# Mutating a nanobody against an archaeal C-glycoside deglycosidase beta subunit domain

The starting design was a nanobody (VHH) modelled against an archaeal C-glycoside deglycosidase beta subunit domain-containing protein.

Target sequence: MVSVPSFILKKLYVKNSLKNIEGGYRLELKNTLAEATVISPVKLNVDGREIDPKIITVDNGKEKITSGEISQSKPVKFVVGSSIFIEVKDKPLQQGQHKIDIRAGSKEFGELSFSIQDNVQ

Starting nanobody: EVQLVESGGGLVQPGRSLTLSCAASGFTVRTSSMGWYRQAPGKQRELVAAIYGTDIEYADSVKGRFTISRDNAKNSIYLQMNSLRPEDTALYYCARIIVTEDPPLIFVWGQGTQVTVSS

Predicted complex (target, then binder):
């Protein structure tokens, strides 16, 4: 199992998917790379501020799970061609560009780590 | 046929420098995602440096000491390794990383070149 460069992992992010929603904000990742099994909490850093995994929801279209509950025994599959939505129950993002660092442990590739920058919609 | 041939490894003392080369054939390095990986005995193979277009990244353990570069005319990538330490001892692999719509991710490896840093 070998790590994947972050500039490849950035391809997962769906441009213009960072949106304010009722109760917080969300973004979309679409798997255009390879099947992955997420086995640890998805960690986010938004504009330099670390987000508590308890307020992060990971939705793969079939189930929703709080990021802090993701583990080897409660994994989230990320099938090729499918999307995962990451929702944060927090104050809305201010208008303009934001940087989001995304980290997660995977069974197949070890730690997945990449950053995106996008305007909130 | 896709081939990657590494060279430039050897035995060196701590603090010295080496340059690794990877000559590619069967594809164009200019338009490919390429990387250097290393594997020490008993450890997992780890990313050292990667290059794709103008994107370059390094493992934290080598930042400031190692430099990846590409020579499109020679269809090659290089790893300049400065200030070598015993913990840099490993078999170093050149890799092509292929991203397709029909997964999986495909890694094409060279045979590797040994770097040993010892006093």
């Amino acid at each position: 199992m070998v790590s994947v460069p972050s500039f490849i992992l950035k391809k997962l992010y769906v441009k213009n998917s960072l949106k304010n929603i009722e109760g917080g904000y969300r973004l979309e990742l679409k798997n255009t790379l390879a099947e992955a099994t997420v086995i640890s909490p998805v960690k986010l850093n938004v504009d330099g501020r670390e987000i508590d995994p308890k307020i992060i929801t990971v939705d793969n279209g079939k189930e929703k799970i709080t990021s802090g509950e993701i583990s080897q025994s409660k994994p989230v599959k990320f099938v090729v061609g499918s999307s995962i939505f990451i929702e944060v129950k927090d104050k809305p993002l201010q208008q303009g560009q934001h940087k989001i660092d995304i980290r997660a442990g995977s069974k197949e590739f070890g730690e997945l780590s990449f950053s995106i920058q996008d305007n909130v919609q | 046929e896709v081939q990657l041939v590494e060279s430039g490894g050897g035995l060196v003392q701590p603090g010295r420098s080496l340059t690794l080369s990877c000559a590619a054939s069967g594809f164009t390095v200019r338009t490919s995602s390429m990387g250097w990986y290393r594997q020490a005995p008993g450890k997992q193979r780890e990313l050292v440096a990667a290059i794709y277009g103008t994107d370059i990244e390094y493992a934290d353990s080598v930042k400031g000491r190692f430099t990846i570069s590409r020579d499109n005319a020679k269809n090659s990538i290089y790893l300049q390794m400065n200030s070598l330490r015993p913990e840099d001892t490993a078999l170093y692999y050149c890799a092509r990383i292929i991203v397709t719509e029909d997964p999986p991710l495909i890694f094409v490896w060279g045979q590797g070149t040994q770097v040993t840093v010892s006093s």

Residues are numbered sequentially along each chain, without an antibody numbering scheme. All structures and binding changes described here were computed predictions, and none was measured.

The nanobody sat against the target's N-terminal loop and the short helix after it. From the framework, Tyr37 and Trp109 met target Val2, Leu47 met target Pro5, and Tyr37 hydrogen-bonded to the backbone of target Ser3. In CDR2, Ala50, Tyr52, Asp55 and Glu57 surrounded target Phe7, with Glu57 hydrogen-bonding to the start of the helix. In CDR3, Ile97 and Val99 touched target Ile8, Leu105 lay against target Val4 and Phe109, and Phe107 rested on target Val2.

Each variant was compared with the parent sequence, meaning the best design up to that point.

## P104T

P104T improved predicted binding. In CDR3, Pro104 had only grazed target Leu33 and Ala34, whereas Thr104 formed a backbone-to-backbone hydrogen bond with that leucine. Replacing proline frees a backbone NH and relaxes the chain, which probably allowed this pairing. Binder Pro103 and Leu105 also gained contact with target Thr32 and Ala34, respectively, although binder Val99 left target Ile8. The mutation was carried forward.

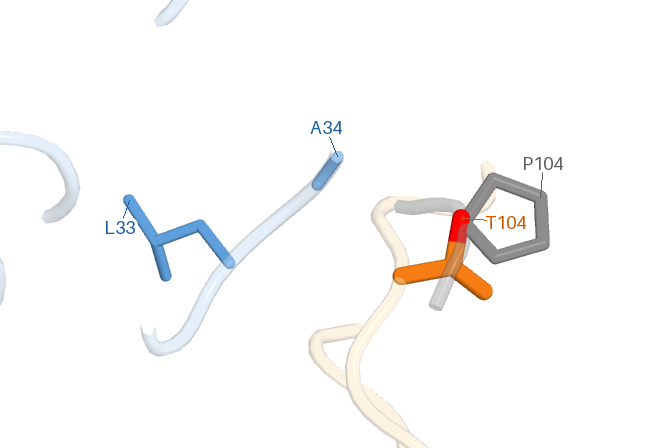
P104T beside target Leu33 and Ala34, with the old side chain in gray, the new one in orange and target residues in blue. Each close-up shows one of several predicted models, with close polar atoms joined by dashes; the text follows the consensus of the predictions, so the two can differ.

## E57T

The predicted outcome of E57T for engagement of the target was a loss. Glu57 had lain against target Pro5, Ser6 and Phe7, hydrogen-bonding to the serine side chain and the backbone of the latter two. Threonine kept only the bond to the serine side chain. A carboxylate suits the exposed NH groups at the start of a helix, and short, neutral threonine probably could not substitute. Glu57 stayed.

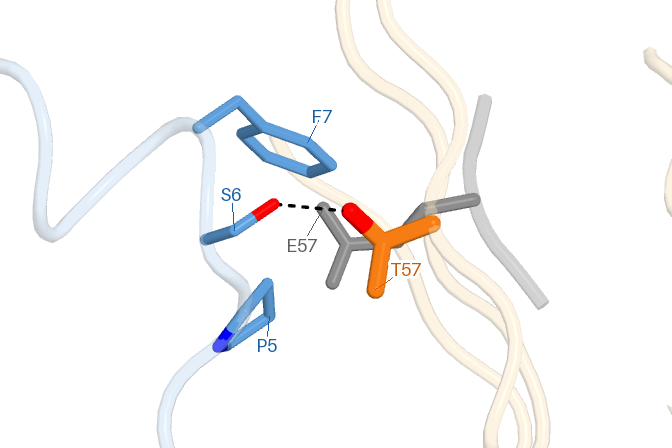
E57T with target Pro5, Ser6 and Phe7.

## S33F + P103F

With S33F + P103F, the binder's engagement was predicted to be greatly impaired. In CDR1, Phe33 reached target Phe7, Ile8 and Lys11, where serine had made little contact. Phe103 kept proline's contacts with target Thr32, Leu33 and Val80 and added a backbone hydrogen bond to target Ala34. These gains did not explain the loss, and the pair was discarded.

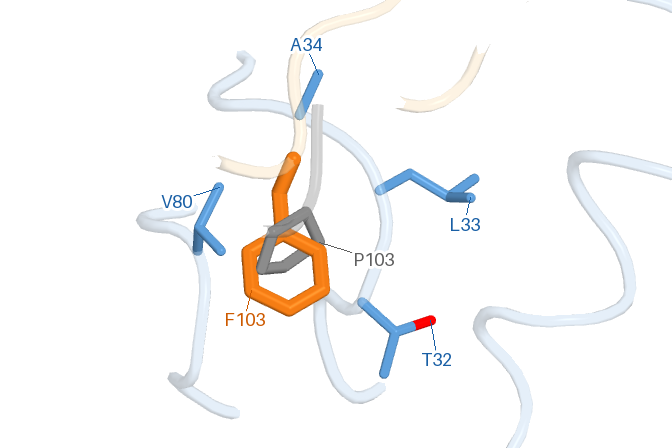
P103F with target Thr32, Leu33, Ala34 and Val80.

## S33A + E57D

S33A + E57D had essentially no effect on predicted binding. Ala33, like serine, only brushed target Phe7 and Ile8. Asp57 still hydrogen-bonded to the side chain and backbone of target Ser6 but lost the bond to target Phe7, while binder Leu47 gained one to target Ser3. Keeping the carboxylate may have preserved what mattered most. The parent sequence was unchanged.

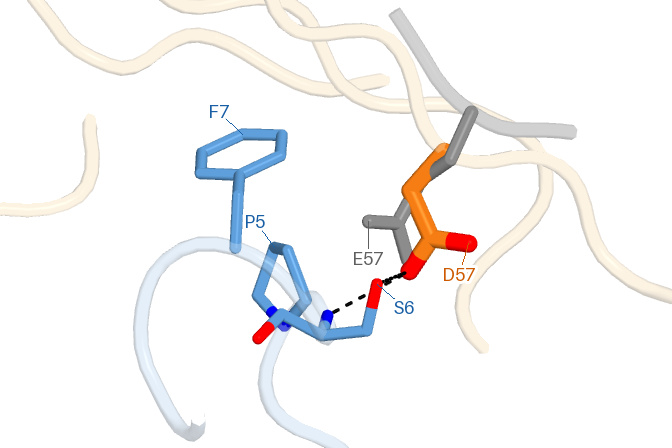
E57D with target Pro5, Ser6 and Phe7.

## A50V + D55E

The computed outcome of A50V + D55E was a large loss. Val50 touched target Pro5 and Phe7 as alanine had, but Glu55 hardly reached that phenylalanine, and binder Glu57 no longer lay against it. CDR3 also lost contacts with target Leu33 and Ala34. Branched valine may have crowded a tight spot, though the two effects were not separated. The pair was dropped.

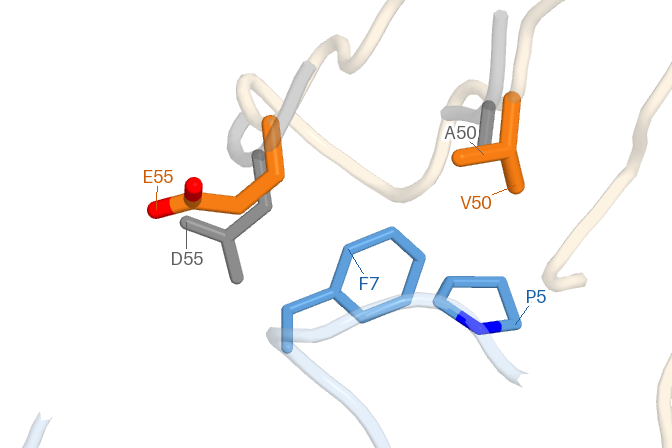
A50V + D55E with target Pro5 and Phe7.

## S33G

On taking S33G, the binder was expected to engage its target less well. Serine's faint contact with target Phe7 and Ile8 disappeared. Binder Glu57 also lost its hydrogen bond to the backbone of target Phe7, and binder Leu105 left target Ala34. Glycine's flexibility may have unsettled the neighboring loops. It was not adopted.

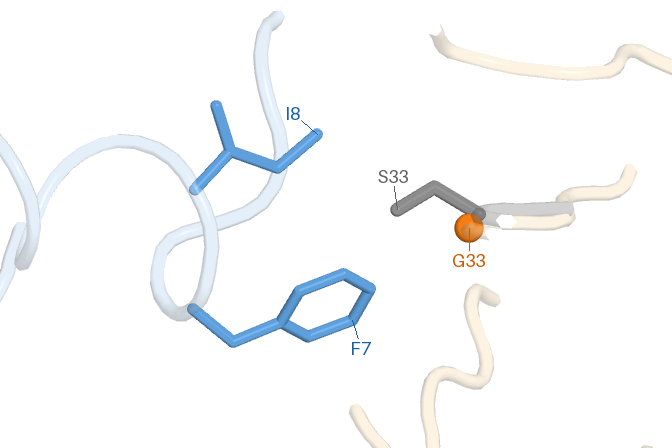
S33G with target Phe7 and Ile8.

## S33F + T104Q

S33F + T104Q strengthened predicted binding. Phe33 settled against target Phe7 and Ile8, a hydrophobic surface well suited to an aromatic ring, and Gln104 kept threonine's backbone hydrogen bond with target Leu33. Neither mutation could be credited alone, but the result suggested that P103F had caused the loss when paired with S33F. Both new mutations entered the parent sequence.

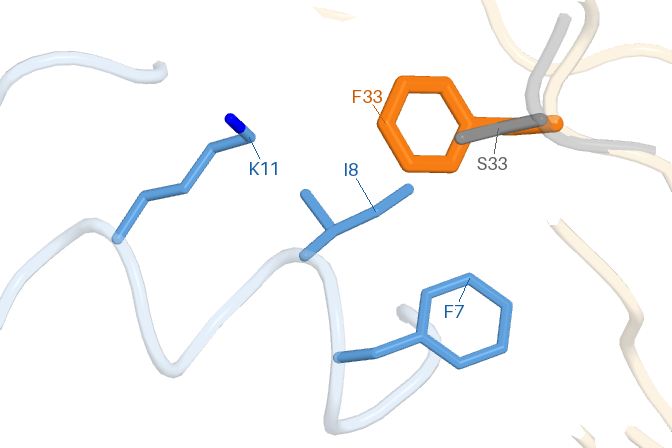
S33F with target Phe7, Ile8 and Lys11.

## I97F + P103V

For I97F + P103V, the modelled outcome was a steep loss of engagement. Phe97 still met target Pro5 and Ile8, and Val103 still met target Thr32, Leu33 and Val80. Binder Leu105, however, traded its contacts with target Ala34 and Phe109 for a backbone hydrogen bond to target Leu33, and binder Phe33 reached target Lys11. Either mutation could have reshaped CDR3, and neither was kept.

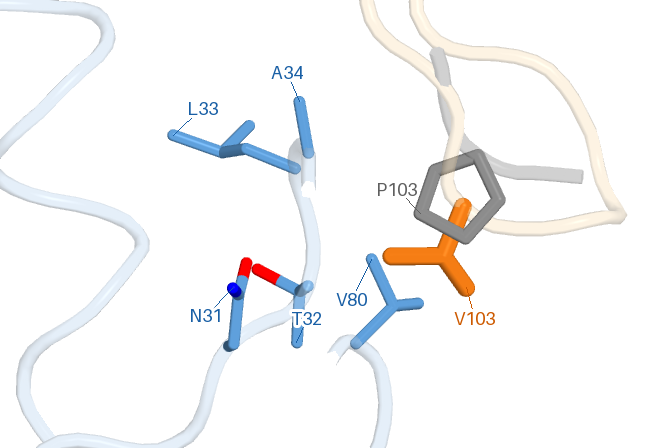
P103V with target Asn31, Thr32, Leu33, Ala34 and Val80.

## P103M

With P103M, engagement was predicted to be severely impaired. Methionine retained proline's contacts with target Thr32, Leu33 and Val80 and added a backbone hydrogen bond to target Ala34, which binder Leu105 stopped touching. This single mutation showed that an extra hydrogen bond need not mean a better design. Proline's ring probably held CDR3 in a favorable shape, and Pro103 stayed.

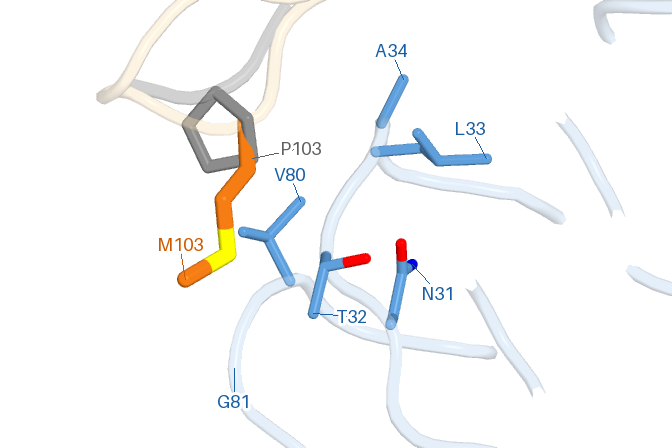
P103M with target Thr32, Leu33, Ala34, Val80 and their neighbors.

## P103E

P103E greatly weakened predicted binding. Glutamate touched target Thr32 and Val80 but lost proline's contact with target Leu33, and binder Leu105 came away from target Phe109. Besides removing the ring, the mutation put a charge against a largely nonpolar patch, a likely further cost. It was rejected.

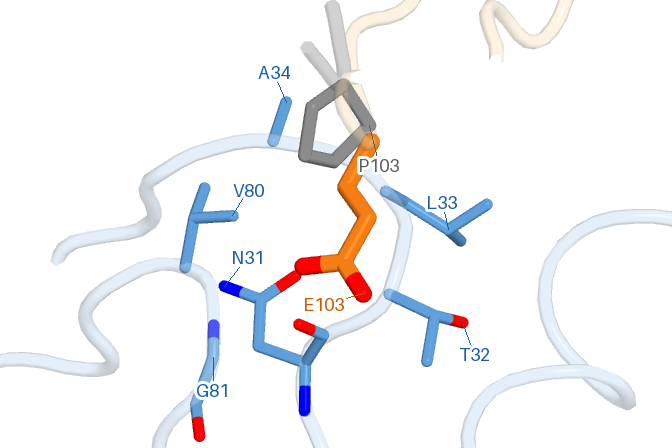
P103E with target Thr32, Leu33, Ala34, Val80 and their neighbors.

## Y52W

The predicted outcome of Y52W was no appreciable change. Tryptophan lay against target Phe7 just as tyrosine had, and its larger ring system found no new partner. Either aromatic side chain seemed sufficient here. The parent sequence kept Tyr52.

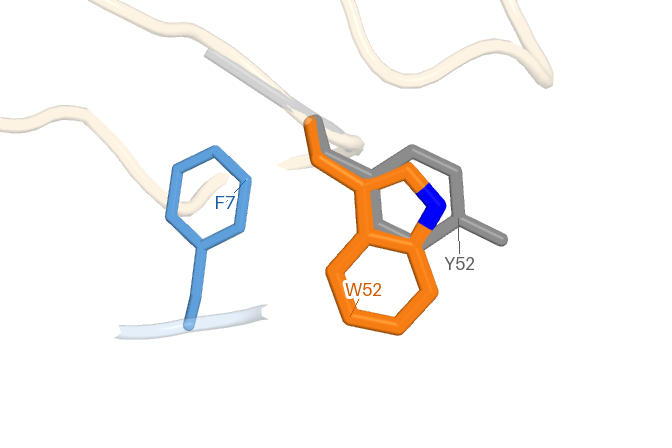
Y52W with target Phe7.

## D55E + V99I

With D55E + V99I, the binder's engagement was predicted to be enhanced. Glu55 maintained aspartate's contact with target Phe7. Val99 by now rested on target Leu33, and the longer isoleucine kept that contact while reaching target Lys11, perhaps along the nonpolar part of its side chain. The gain belonged to the pair, but it also cast suspicion on A50V in the earlier variant containing D55E. Both Glu55 and Ile99 were carried forward.

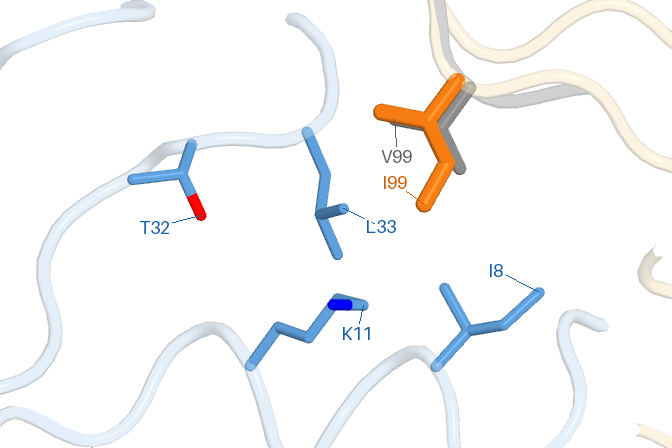
V99I with target Ile8, Lys11, Thr32 and Leu33.

## I99V + Q104P

I99V + Q104P weakened modelled binding. Val99 kept target Lys11 but exchanged target Leu33 for Ile8. Pro104 touched target Ala34 and gave up the backbone hydrogen bond to target Leu33. Binder Leu105 took over that pairing while losing target Ala34 and Phe109, suggesting that the loop had slipped into a poorer alignment. Neither reversion was retained.

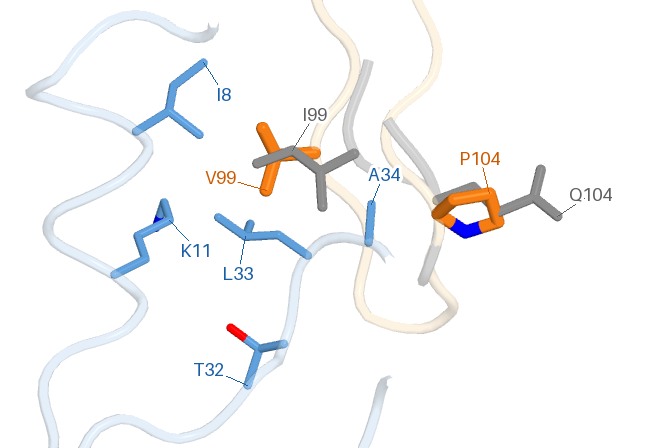
I99V + Q104P with target Ile8, Lys11, Thr32, Leu33 and Ala34.

## Y52L + E57M

The expected outcome of Y52L + E57M for engagement was a large loss. Leu52 still touched target Phe7. Met57 lay against target Pro5 and Phe7 but made none of glutamate's hydrogen bonds. This fitted a need for a carboxylate at the start of the helix, although losing the aromatic ring at binder position 52 may also have mattered. The variant was set aside.

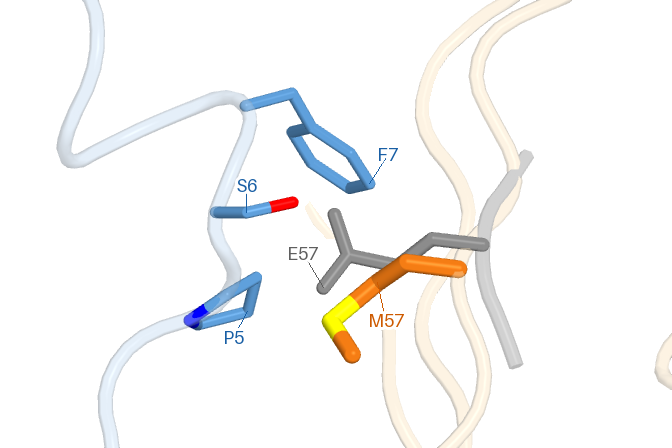
E57M with target Pro5, Ser6 and Phe7.

## F33A + I99V

A binder carrying F33A + I99V was predicted to engage less well. Alanine scarcely reached target Phe7 and Ile8, which phenylalanine had covered, and Val99 held target Leu33 but lost target Lys11. Both mutations trimmed nonpolar contact, a plausible cause of the decline. The larger side chains stayed.

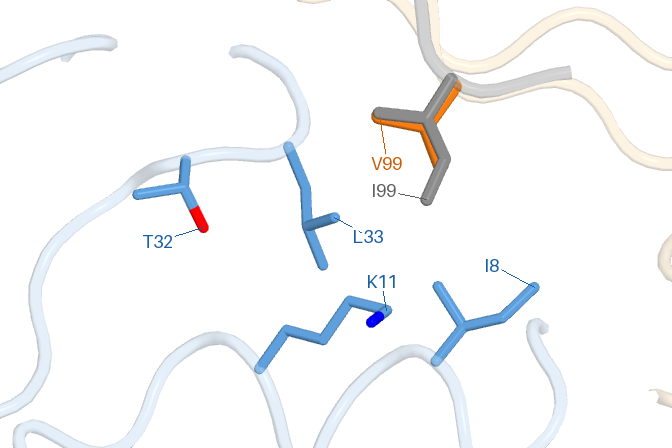
I99V with target Ile8, Lys11, Thr32 and Leu33.

## E55F + Q104F

E55F + Q104F sharply reduced predicted binding. Phe55 touched target Phe7 as glutamate had, and Phe104 preserved the backbone hydrogen bond with target Leu33, so the contacts offered no explanation. Two polar side chains had become bulky hydrophobic ones without finding new partners. Neither mutation was kept.

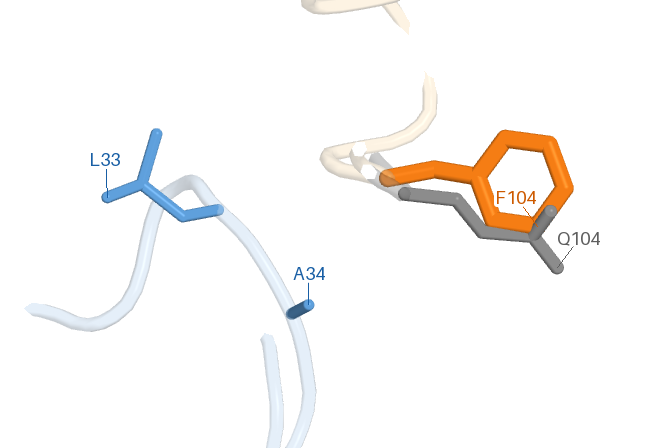
Q104F with target Leu33 and Ala34.

## L105I

The computed outcome of L105I was essentially no change in engagement. Isoleucine met the same target residues as leucine: Val4, Leu33, Ala34 and Phe109. This hydrophobic patch apparently accepted either branching pattern in a side chain of the same size. Leu105 remained.

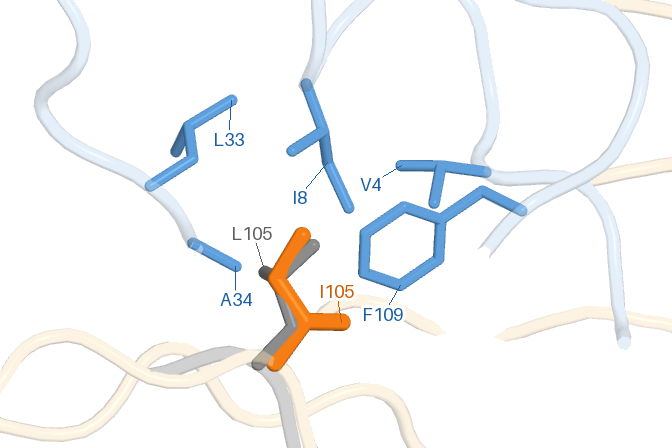
L105I with target Val4, Ile8, Leu33, Ala34 and Phe109.

## P103F + F107Y

With P103F + F107Y, engagement was expected to be strongly impaired. Phe103 kept proline's partners, and Tyr107 stayed on target Val2 while adding a hydrogen bond to the backbone of target Ser3. However, binder Leu105 lost target Leu33 and Ala34, and target Lys11 passed from binder Ile99 to binder Phe33. Given the earlier single mutations, losing Pro103 was the likelier cause. The pair was dropped.

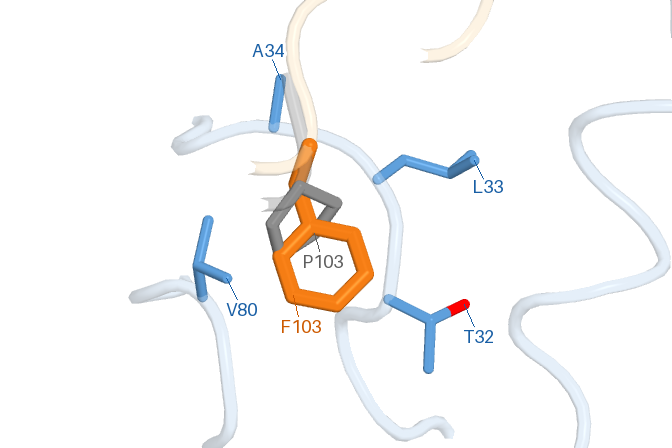
P103F with target Thr32, Leu33, Ala34 and Val80.

## I97W + Q104L

I97W + Q104L weakened predicted binding by a wide margin. Trp97 reached only isoleucine's partners, target Pro5 and Ile8. Leu104 lost the backbone hydrogen bond and moved onto target Thr32, Leu33 and Val80, while binder Pro103 lost target Leu33. Binder Leu105 again paired with the backbone of target Leu33 and left target Ala34 and Phe109. Either mutation may have pushed CDR3 out of alignment, and neither was adopted.

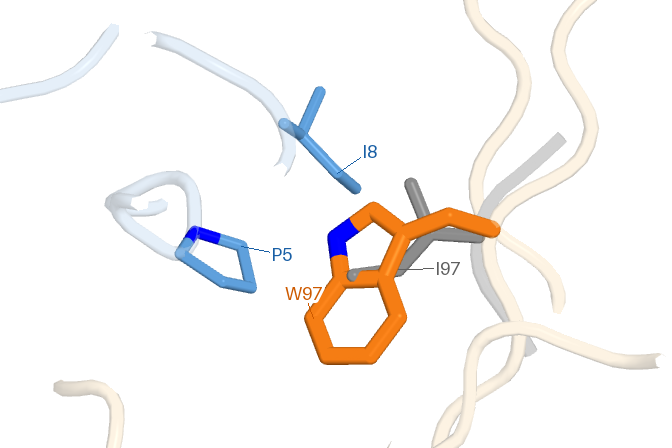
I97W with target Pro5 and Ile8.

## The resulting design: S33F + D55E + V99I + P104Q

The best design arose from the D55E + V99I variant. It was predicted to bind far better than the starting nanobody, and its interface was modelled with confidence.

Final nanobody: EVQLVESGGGLVQPGRSLTLSCAASGFTVRTSFMGWYRQAPGKQRELVAAIYGTEIEYADSVKGRFTISRDNAKNSIYLQMNSLRPEDTALYYCARIIITEDPQLIFVWGQGTQVTVSS

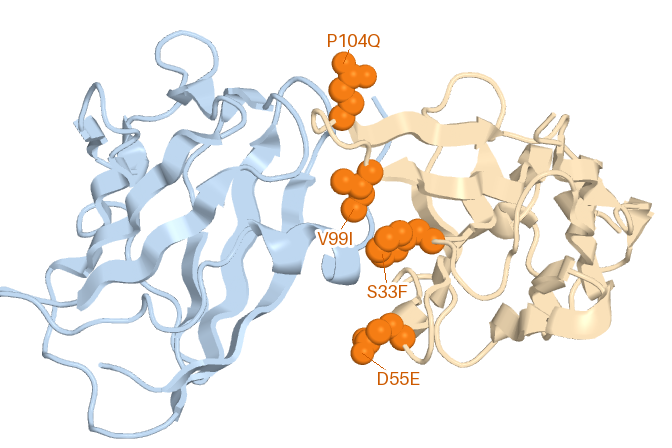
The whole final complex, with the target in pale blue, the binder in pale orange and side chains that differ from the start as orange spheres.

## What this target wanted from a binder

At the target's N-terminal helix, the predictions favored a carboxylate at binder position 57 to accept hydrogen bonds, and an aromatic residue at position 52 against target Phe7. Binder Phe33, Glu55 and Ile99 were favored as members of pairs, with Phe33 and Ile99 extending nonpolar contact along the helix. Binder Tyr37, Leu47, Phe107 and Trp109 held the preceding loop.

In CDR3, the predictions favored proline at position 103, threonine or glutamine at 104 with its backbone bonded to target Leu33, and leucine or isoleucine at 105 against target Val4, Leu33, Ala34 and Phe109.

They argued most clearly against replacing binder Pro103, and also against removing the carboxylate at 57 or placing glycine at 33. Valine at 50, aromatics at 55 or 97, and proline or large hydrophobic residues at 104 also looked risky, though that evidence came mostly from paired mutations. Added contacts did not rescue variants that lost Pro103, so the predictions favored extending hydrophobic contact only while preserving the shape of CDR3 and the hydrogen bonds at the start of the helix.